# Side-chain swaps in a minibinder against a Flavobacteriaceae O-methyltransferase

Target O-methyltransferase, possibly a single domain: MNIYEINTTEHTLDILNNDAKKDFIRIGKGLVKSAFRPMQPIDFKHTYLPVSREQGQVMRQLIVENDCKTIVEFGTSFGISTIYLADAARQTSGKVVTTELLENKAEKATHNIEDAGLSDYVDVRIGDAMETLKHFDKPIDFLFLDGWKDLYLPLFKLLEPRFHKNTLIYADNMDMSGTHNYASYVLEKGNVYSTKSIHNGKAYLTKYL

Starting 69-residue binder: SEEERAHEEFLEIIRGMVNEFKRLRGSGSEEDIENFREKIRYLKEYALRKVPGGEDAERMRELARQVLN

Predicted starting complex, target first:
């Protein structure tokens, strides 16, 4: 990987993170339309909801240091985290399979990934993650959970047969509501998984033993 | 700046939602009220993660308090 490729990726991330600063108004507009019904993914169709740069750097480092080649992401959004994962996959000669429920987000993510120079390392799938990943058949080296939190545990269990010794699972938003079932599952299975809370409780890093 | 205008528009939208809640509090269904509270709780949590201090955070806390208490 050369300096030009590094600069292109970081330049794209800078642009996207700057635009993500407008998420305040996007979230407000999305939620006002549906004040009395439960929140749904469509309410966030225009929002980035990005990982922090620190979290992106940590995931990139974990992937490279552990030579992870098969990387699965739940929750593409507009592709900020996907770019971090794909940049690492470029270094390991791996691939990222990422899934996004909302077509508008997946389309923009595809363009953002192209602008970052990373299209060869990413497969963007559109739809319900439980369907787009239903027949995933490769050993998984790294799993990133960052989509709708109700699906963390169901999707984890769907993919669990593809885990192997040293598979890493990074789950974001563990400091927010809706992740209890997932947290209980991985913490109660201490003979199968080693789990630690990182980033002041915002994420869990889990390793298959 | 564009960012400052976005913040003011965000707070204006939330203020409108809070006013609608006050109007409906005595007549809304329990489920509708709880769905509304969950959205305000999310917005408060989001705002405090992204704007952890200063005047905007205090304004958001005060607006949220009117709904969550």
């Amino acid at each position: 990987m050369n300096i030009y490729e590094i600069n292109t990726t970081e330049h794209t991330l800078d642009i996207l993170n700057n635009d993500a600063k407008k998420d305040f108004i996007r979230i407000g507009k999305g939620l006002v339309k549906s004040a009395f019904r439960p929140m749904q993914p469509i309410d966030f169709k225009h929002t980035y909801l990005p990982v922090s740069r620190e979290q992106g750097q940590v995931m990139r480092q974990l992937i490279v240091e552990n030579d992870c080649k098969t990387i699965v992401e739940f929750g593409t959004s507009f592709g900020i985290s996907t770019i971090y994962l794909a940049d690492a996959a470029r270094q390991t000669s791996g691939k990222v399979v990422t899934t996004e429920l909302l077509e508008n987000k997946a389309e923009k993510a595809t363009h953002n990934i192209e602008d970052a120079g990373l299209s060869d390392y990413v497969d963007v799938r559109i739809g319900d993650a439980m369907e787009t990943l239903k027949h995933f058949d490769k050993p998984i080296d790294f799993l990133f959970l960052d989509g709708w939190k109700d699906l963390y545990l169901p999707l984890f269990k769907l993919l669990e047969p593809r885990f192997h010794k040293n598979t890493l699972i990074y789950a974001d938003n563990m400091d927010m509501s809706g992740t209890h079932n997932y947290a209980s599952y991985v913490l109660e299975k201490g003979n199968v998984y080693s789990t630690k809370s990182i980033h002041n409780g915002k994420a869990y890093l889990t390793k298959y033993l | 700046s564009e960012e400052e205008r976005a913040h003011e528009e965000f707070l204006e939208i939330i203020r409108g939602m809070v006013n609608e809640f006050k109007r409906l509090r005595g007549s809304g269904s329990e489920e509708d009220i709880e769905n509304f509270r969950e959205k305000i709780r999310y917005l408060k949590e989001y705002a405090l993660r992204k704007v952890p201090g200063g005047e905007d955070a205090e304004r958001m806390r005060e607006l949220a308090r009117q709904v969550l208490n």

The site combines a helical target surface bearing F24, I25, I27, L31 and V32, a loop from S34 to M39, and another loop around D175 and M176. The binder initially meets it mainly with helices 1 and 2. All structures and effects on binding here are predictions from modelled interfaces, not measurements. Each mutant is built on and compared with the reference, the best design so far.

## L43V

Q: What happens when leucine 43 in helix 2 shrinks to valine?

A: The calculation is indifferent. Leucine rests against target I27 and L31, but the mutant cannot be placed reliably, so valine's contacts are unknown.

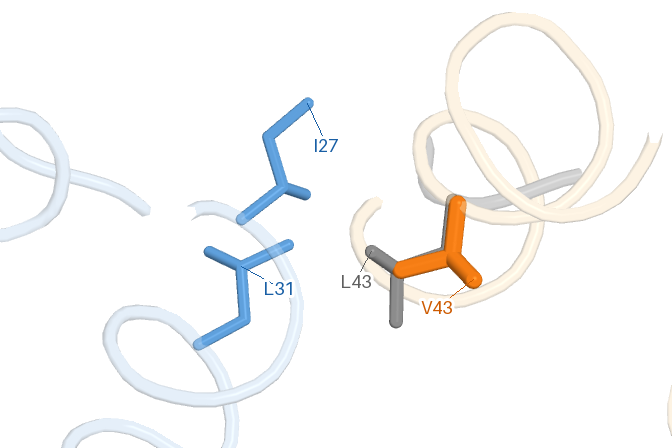
L43V beside target I27 and L31, with the old side chain gray, the new orange and target residues blue. Only one of the repeated predictions is pictured each time, with dashes for its possible hydrogen bonds; the description keeps to bonds found in a majority of the models.

## M17V

Q: How does valine fare in place of methionine in helix 1?

A: It is disfavored by the calculation. Methionine touches target V32; without a dependable model of the mutant complex, the cause stays open.

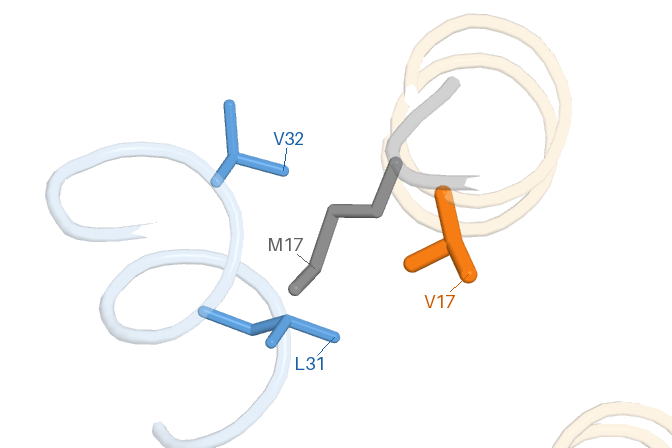
M17V near target L31 and V32.

## D56F

Q: What if an aspartate in helix 3 becomes aromatic?

A: The calculation strongly favors D56F, which becomes the reference. Aspartate has no lasting contact, whereas phenylalanine meets target F24, probably burying more of that hydrophobic ring.

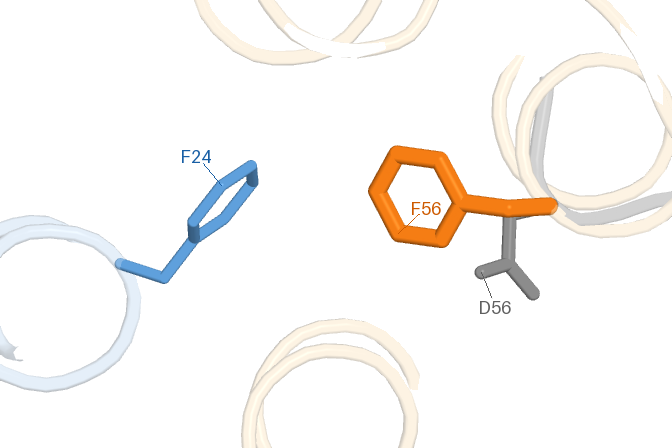
D56F at target F24, with the old binder superimposed on the new pose.

## Y46N

Q: And if a tyrosine in helix 2 becomes asparagine?

A: This is strongly disfavored. Tyrosine covers target F24, I27 and L49, while asparagine only grazes I27 and M176. A small polar group seems a poor match for this nonpolar patch.

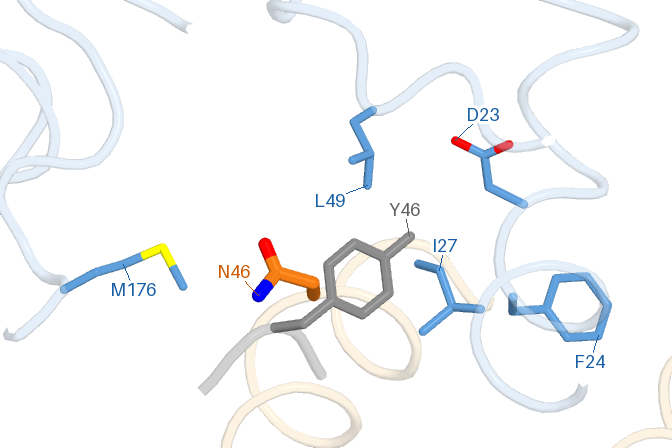
Y46N among target F24, I27, L49 and M176.

## E45K

Q: What does reversing the neighboring charge do?

A: The calculation disfavors it. Both side chains contact target M176, but lysine trades glutamate's hydrogen bonding with target S177 for the backbone of D175, apparently a poor exchange.

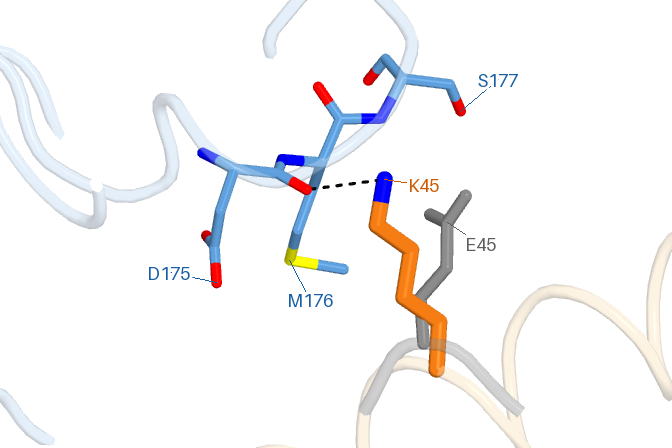
E45K beside target D175, M176 and S177.

## D32E

Q: Does lengthening an acid early in helix 2 matter?

A: D32E is favored and joins the reference. Both acids lie against target F36, so the contacts alone do not explain the gain.

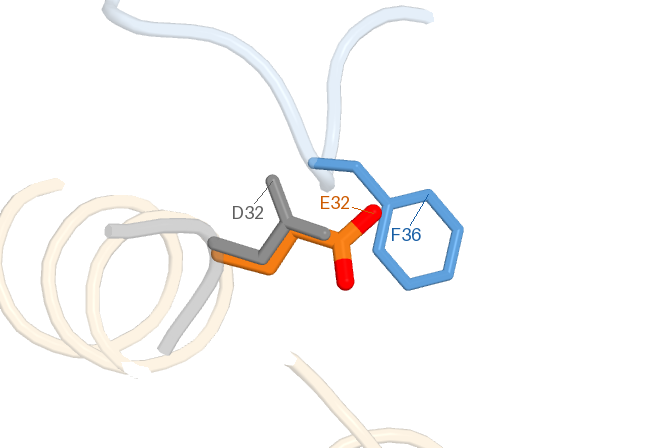
D32E at target F36.

## R49W

Q: How does tryptophan compare with arginine late in helix 2?

A: It is disfavored. Salt bridges to target D172 and D175 vanish, leaving contact with K202, and binder E45 loses its hydrogen bonds to target S177. The bulky ring may disturb this polar corner.

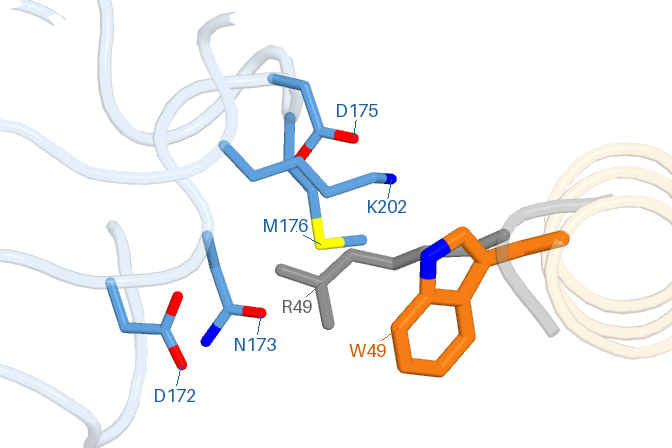
R49W near target D172, D175 and K202.

## M17G/A47K

Q: What comes of glycine in helix 1 together with lysine in helix 2?

A: The calculation disfavors the pair. Glycine scarcely reaches methionine's partner, target V32, and position 47 only brushes target F24 either way. Binder K50 and F56 also lose that ring, though neither swap can be blamed alone.

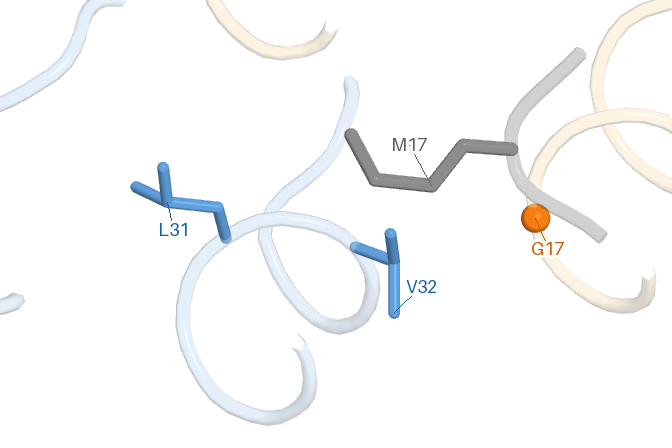
M17G near target L31 and V32.

## M17G/G28L

Q: What about the same glycine with leucine in the loop after helix 1?

A: This pair is strongly favored, and both swaps enter the reference. Position 17 again largely releases target V32. Leucine reaches target F36, where the loop glycine had no stable contact, and binder F21 joins it. Enclosing that ring plausibly helps, but neither swap is tested alone.

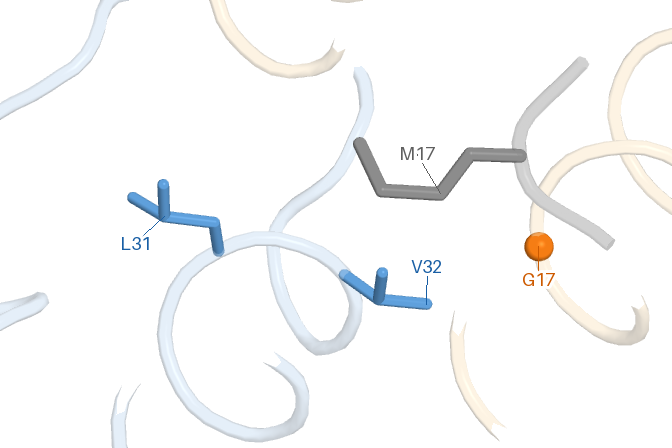
M17G beside target L31 and V32.

## E45L/Y46I

Q: Suppose adjacent helix 2 positions both become aliphatic?

A: The mutant is disfavored. Leucine sits against target M176, which glutamate only skims in this reference, but isoleucine keeps just I27 from tyrosine's target patch, dropping F24 and L49. Lost aromatic coverage may matter, although the effects are not separated.

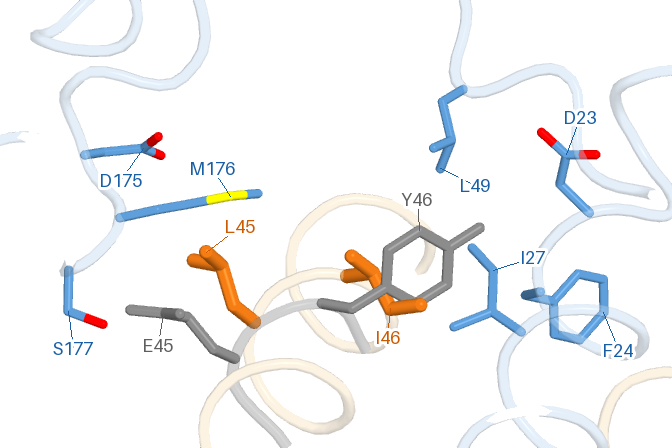
E45L/Y46I among target F24, I27, L49 and M176.

## N35T

Q: How does threonine do in place of asparagine in helix 2?

A: The calculation disfavors it. Contact with target F36, R37 and P38 survives, but the hydrogen bond to the target F36 backbone goes, suggesting that this loop rewards a well-placed amide.

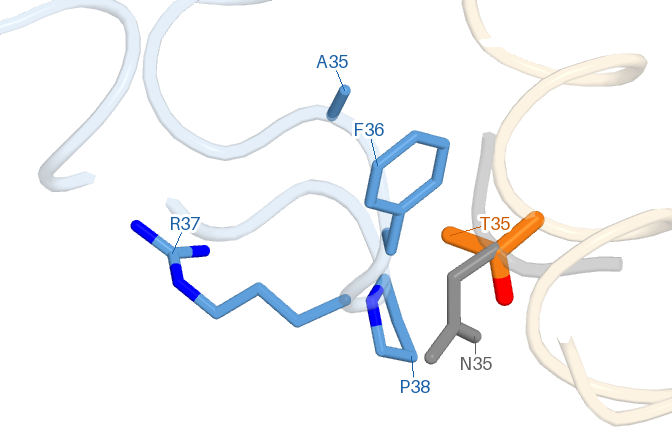
N35T against target F36, R37 and P38.

## L28F/Y42L

Q: What if the loop gains a ring while helix 2 gives one up?

A: The combination is strongly disfavored. In the reference, L28 meets target F36, and Y42 nestles among target I27, L31, M39, F44 and M176. The mutant has no trustworthy placement, and either swap could be responsible.

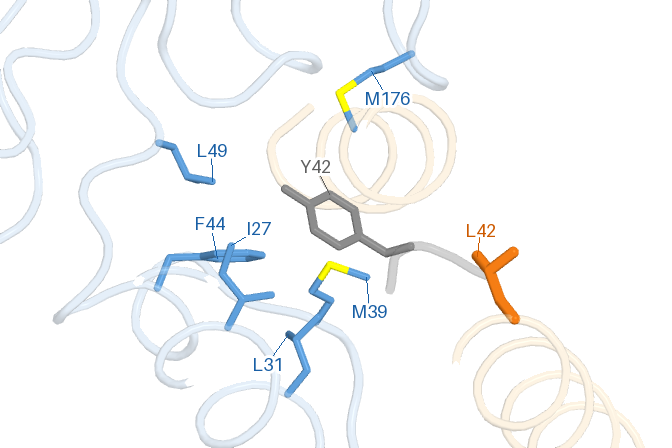
Y42L overlaid on the reference pose, among target I27, L31, M39, F44 and M176.

## F10K/F56S

Q: What follows when phenylalanines in helices 1 and 3 turn polar?

A: The calculation strongly disfavors this. Both rings contact target F24, and binder F10 also lies over target G28. Losing hydrophobic cover is a plausible cause, though the mutant's pose is uncertain.

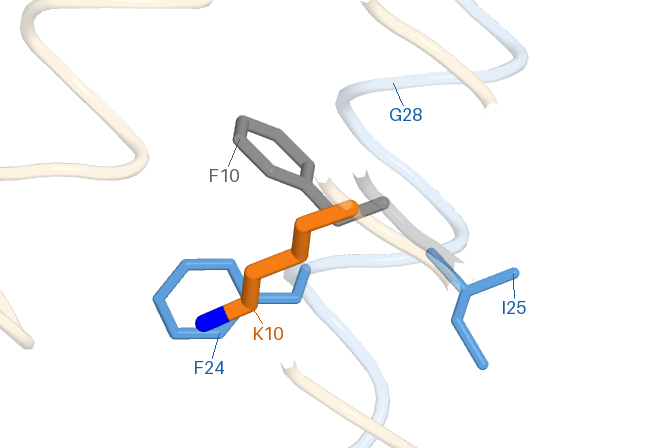
F10K overlaid on the reference pose, near target F24, I25 and G28.

## A6I/E20R

Q: What do a larger hydrophobe and a charge reversal do in helix 1?

A: They are neither favored nor disfavored, so the reference stands. Isoleucine keeps alanine's contact with target I25 and adds F24. Arginine brushes target V32, K33, A35 and F36, where glutamate had no steady partner. Extra contacts need not improve predicted binding.

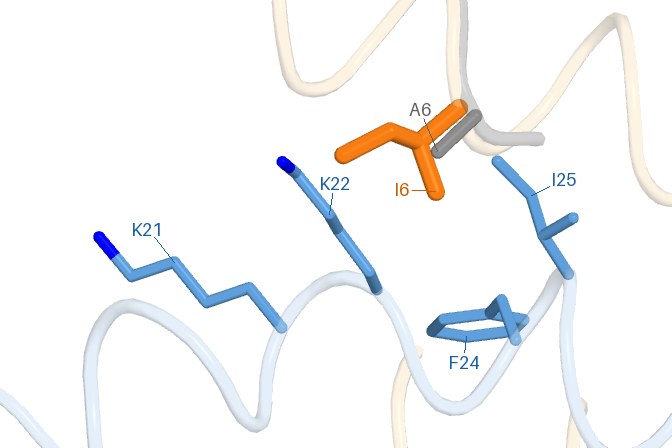
A6I near target F24 and I25.

## K39Y

Q: How does tyrosine compare with lysine midway along helix 2?

A: It is strongly disfavored. Lysine hydrogen-bonds to the backbone of target S34 and R37 and forms a salt bridge with D43. Tyrosine retains the nonpolar contacts but bonds to the target G30 backbone instead, apparently no substitute for the charged tip.

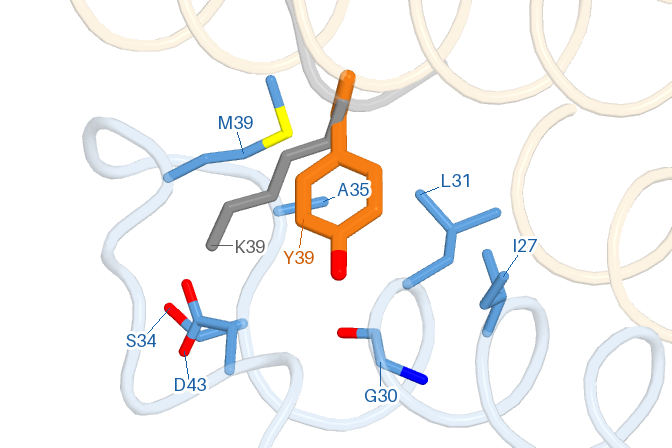
K39Y among target G30, L31, S34 and D43.

## L43W

Q: What happens when position 43 grows to tryptophan?

A: The calculation strongly disfavors the swap. Tryptophan keeps target I27 and L31 and adds F44, but binder I13 loses target K29 and V32, and binder Y42 loses target L31. The ring may wedge its neighbors away.

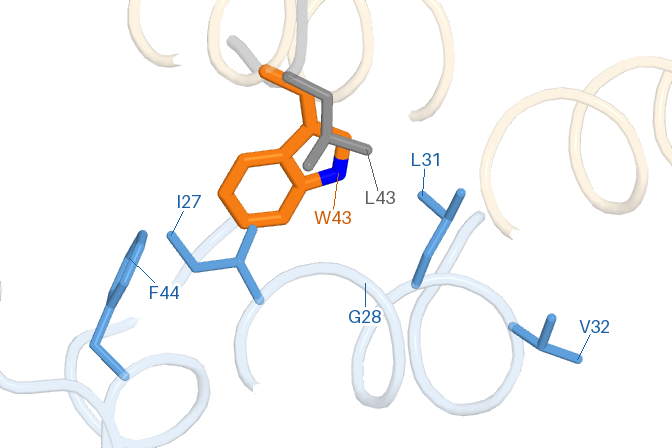
L43W among target I27, L31, V32 and F44.

## F10Y/K39M

Q: Suppose position 10 gains a hydroxyl and position 39 becomes methionine?

A: This mutant is strongly disfavored. Tyrosine preserves contact with target F24 and G28. Methionine lies against target L31, V32, A35 and M39 but lacks lysine's polar bonds. That echoes K39Y, although the hydroxyl could also contribute.

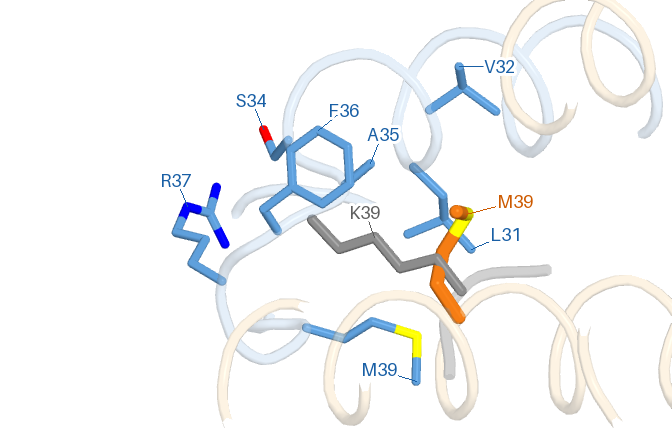
K39M among target L31, S34, A35, R37 and M39.

## A6Y/R49N

Q: What about tyrosine early in helix 1 and asparagine late in helix 2?

A: The calculation shows no real preference, and the reference stays. Tyrosine extends alanine's reach from target I25 to K21 and K22. Asparagine gives up arginine's bonds to target N173 and D175, merely grazing the latter. The effects may be small, or may cancel.

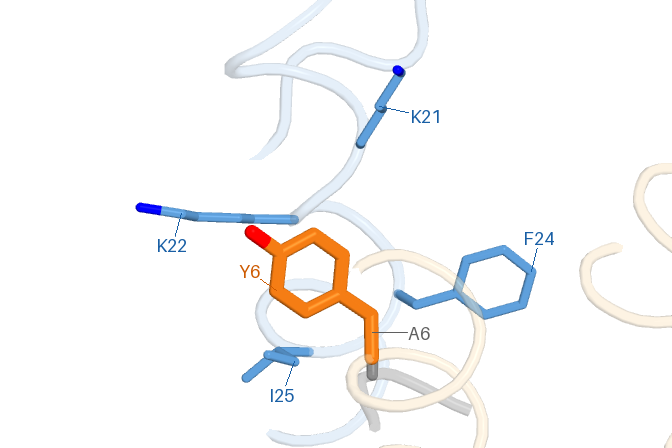
A6Y near target K21, K22 and I25.

## What this target wants

The best design, strongly favored over the start, carries M17G/G28L/D32E/D56F: SEEERAHEEFLEIIRGGVNEFKRLRGSLSEEEIENFREKIRYLKEYALRKVPGGEFAERMRELARQVLN

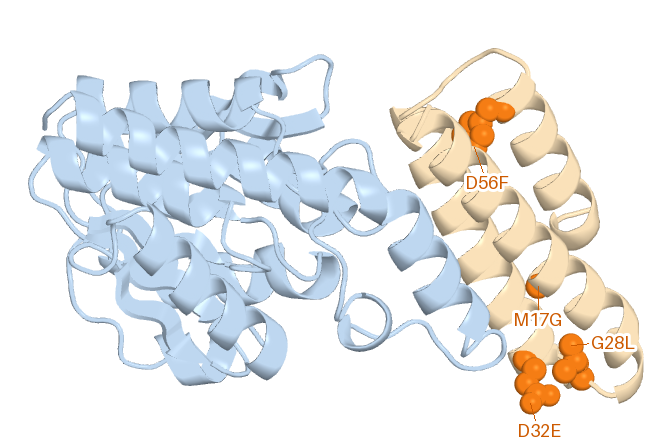
The final complex, with the target pale blue, the binder pale orange and side chains that differ from the start as orange spheres.

The predictions favor covering the target's F24 and F36 rings. Binder aromatics F10, Y46 and F56 gather around the first. Binder F21, L24, L28 and F36 give the second a hydrophobic surround, with glutamate preferred to aspartate at binder position 32.

Along binder helix 2, they favor tyrosine at 42 and a modest aliphatic side chain at 43 against target I27 and L31. They also favor specific polar groups: an amide at binder 35 and lysine at 39 for the target loop's backbone, and glutamate over lysine at 45. Binder position 6 appears tolerant, while 17 remains ambiguous.

The computed results advise against tryptophan at binder 43 or 49, replacing binder K39, and stripping away the aromatics around target F24.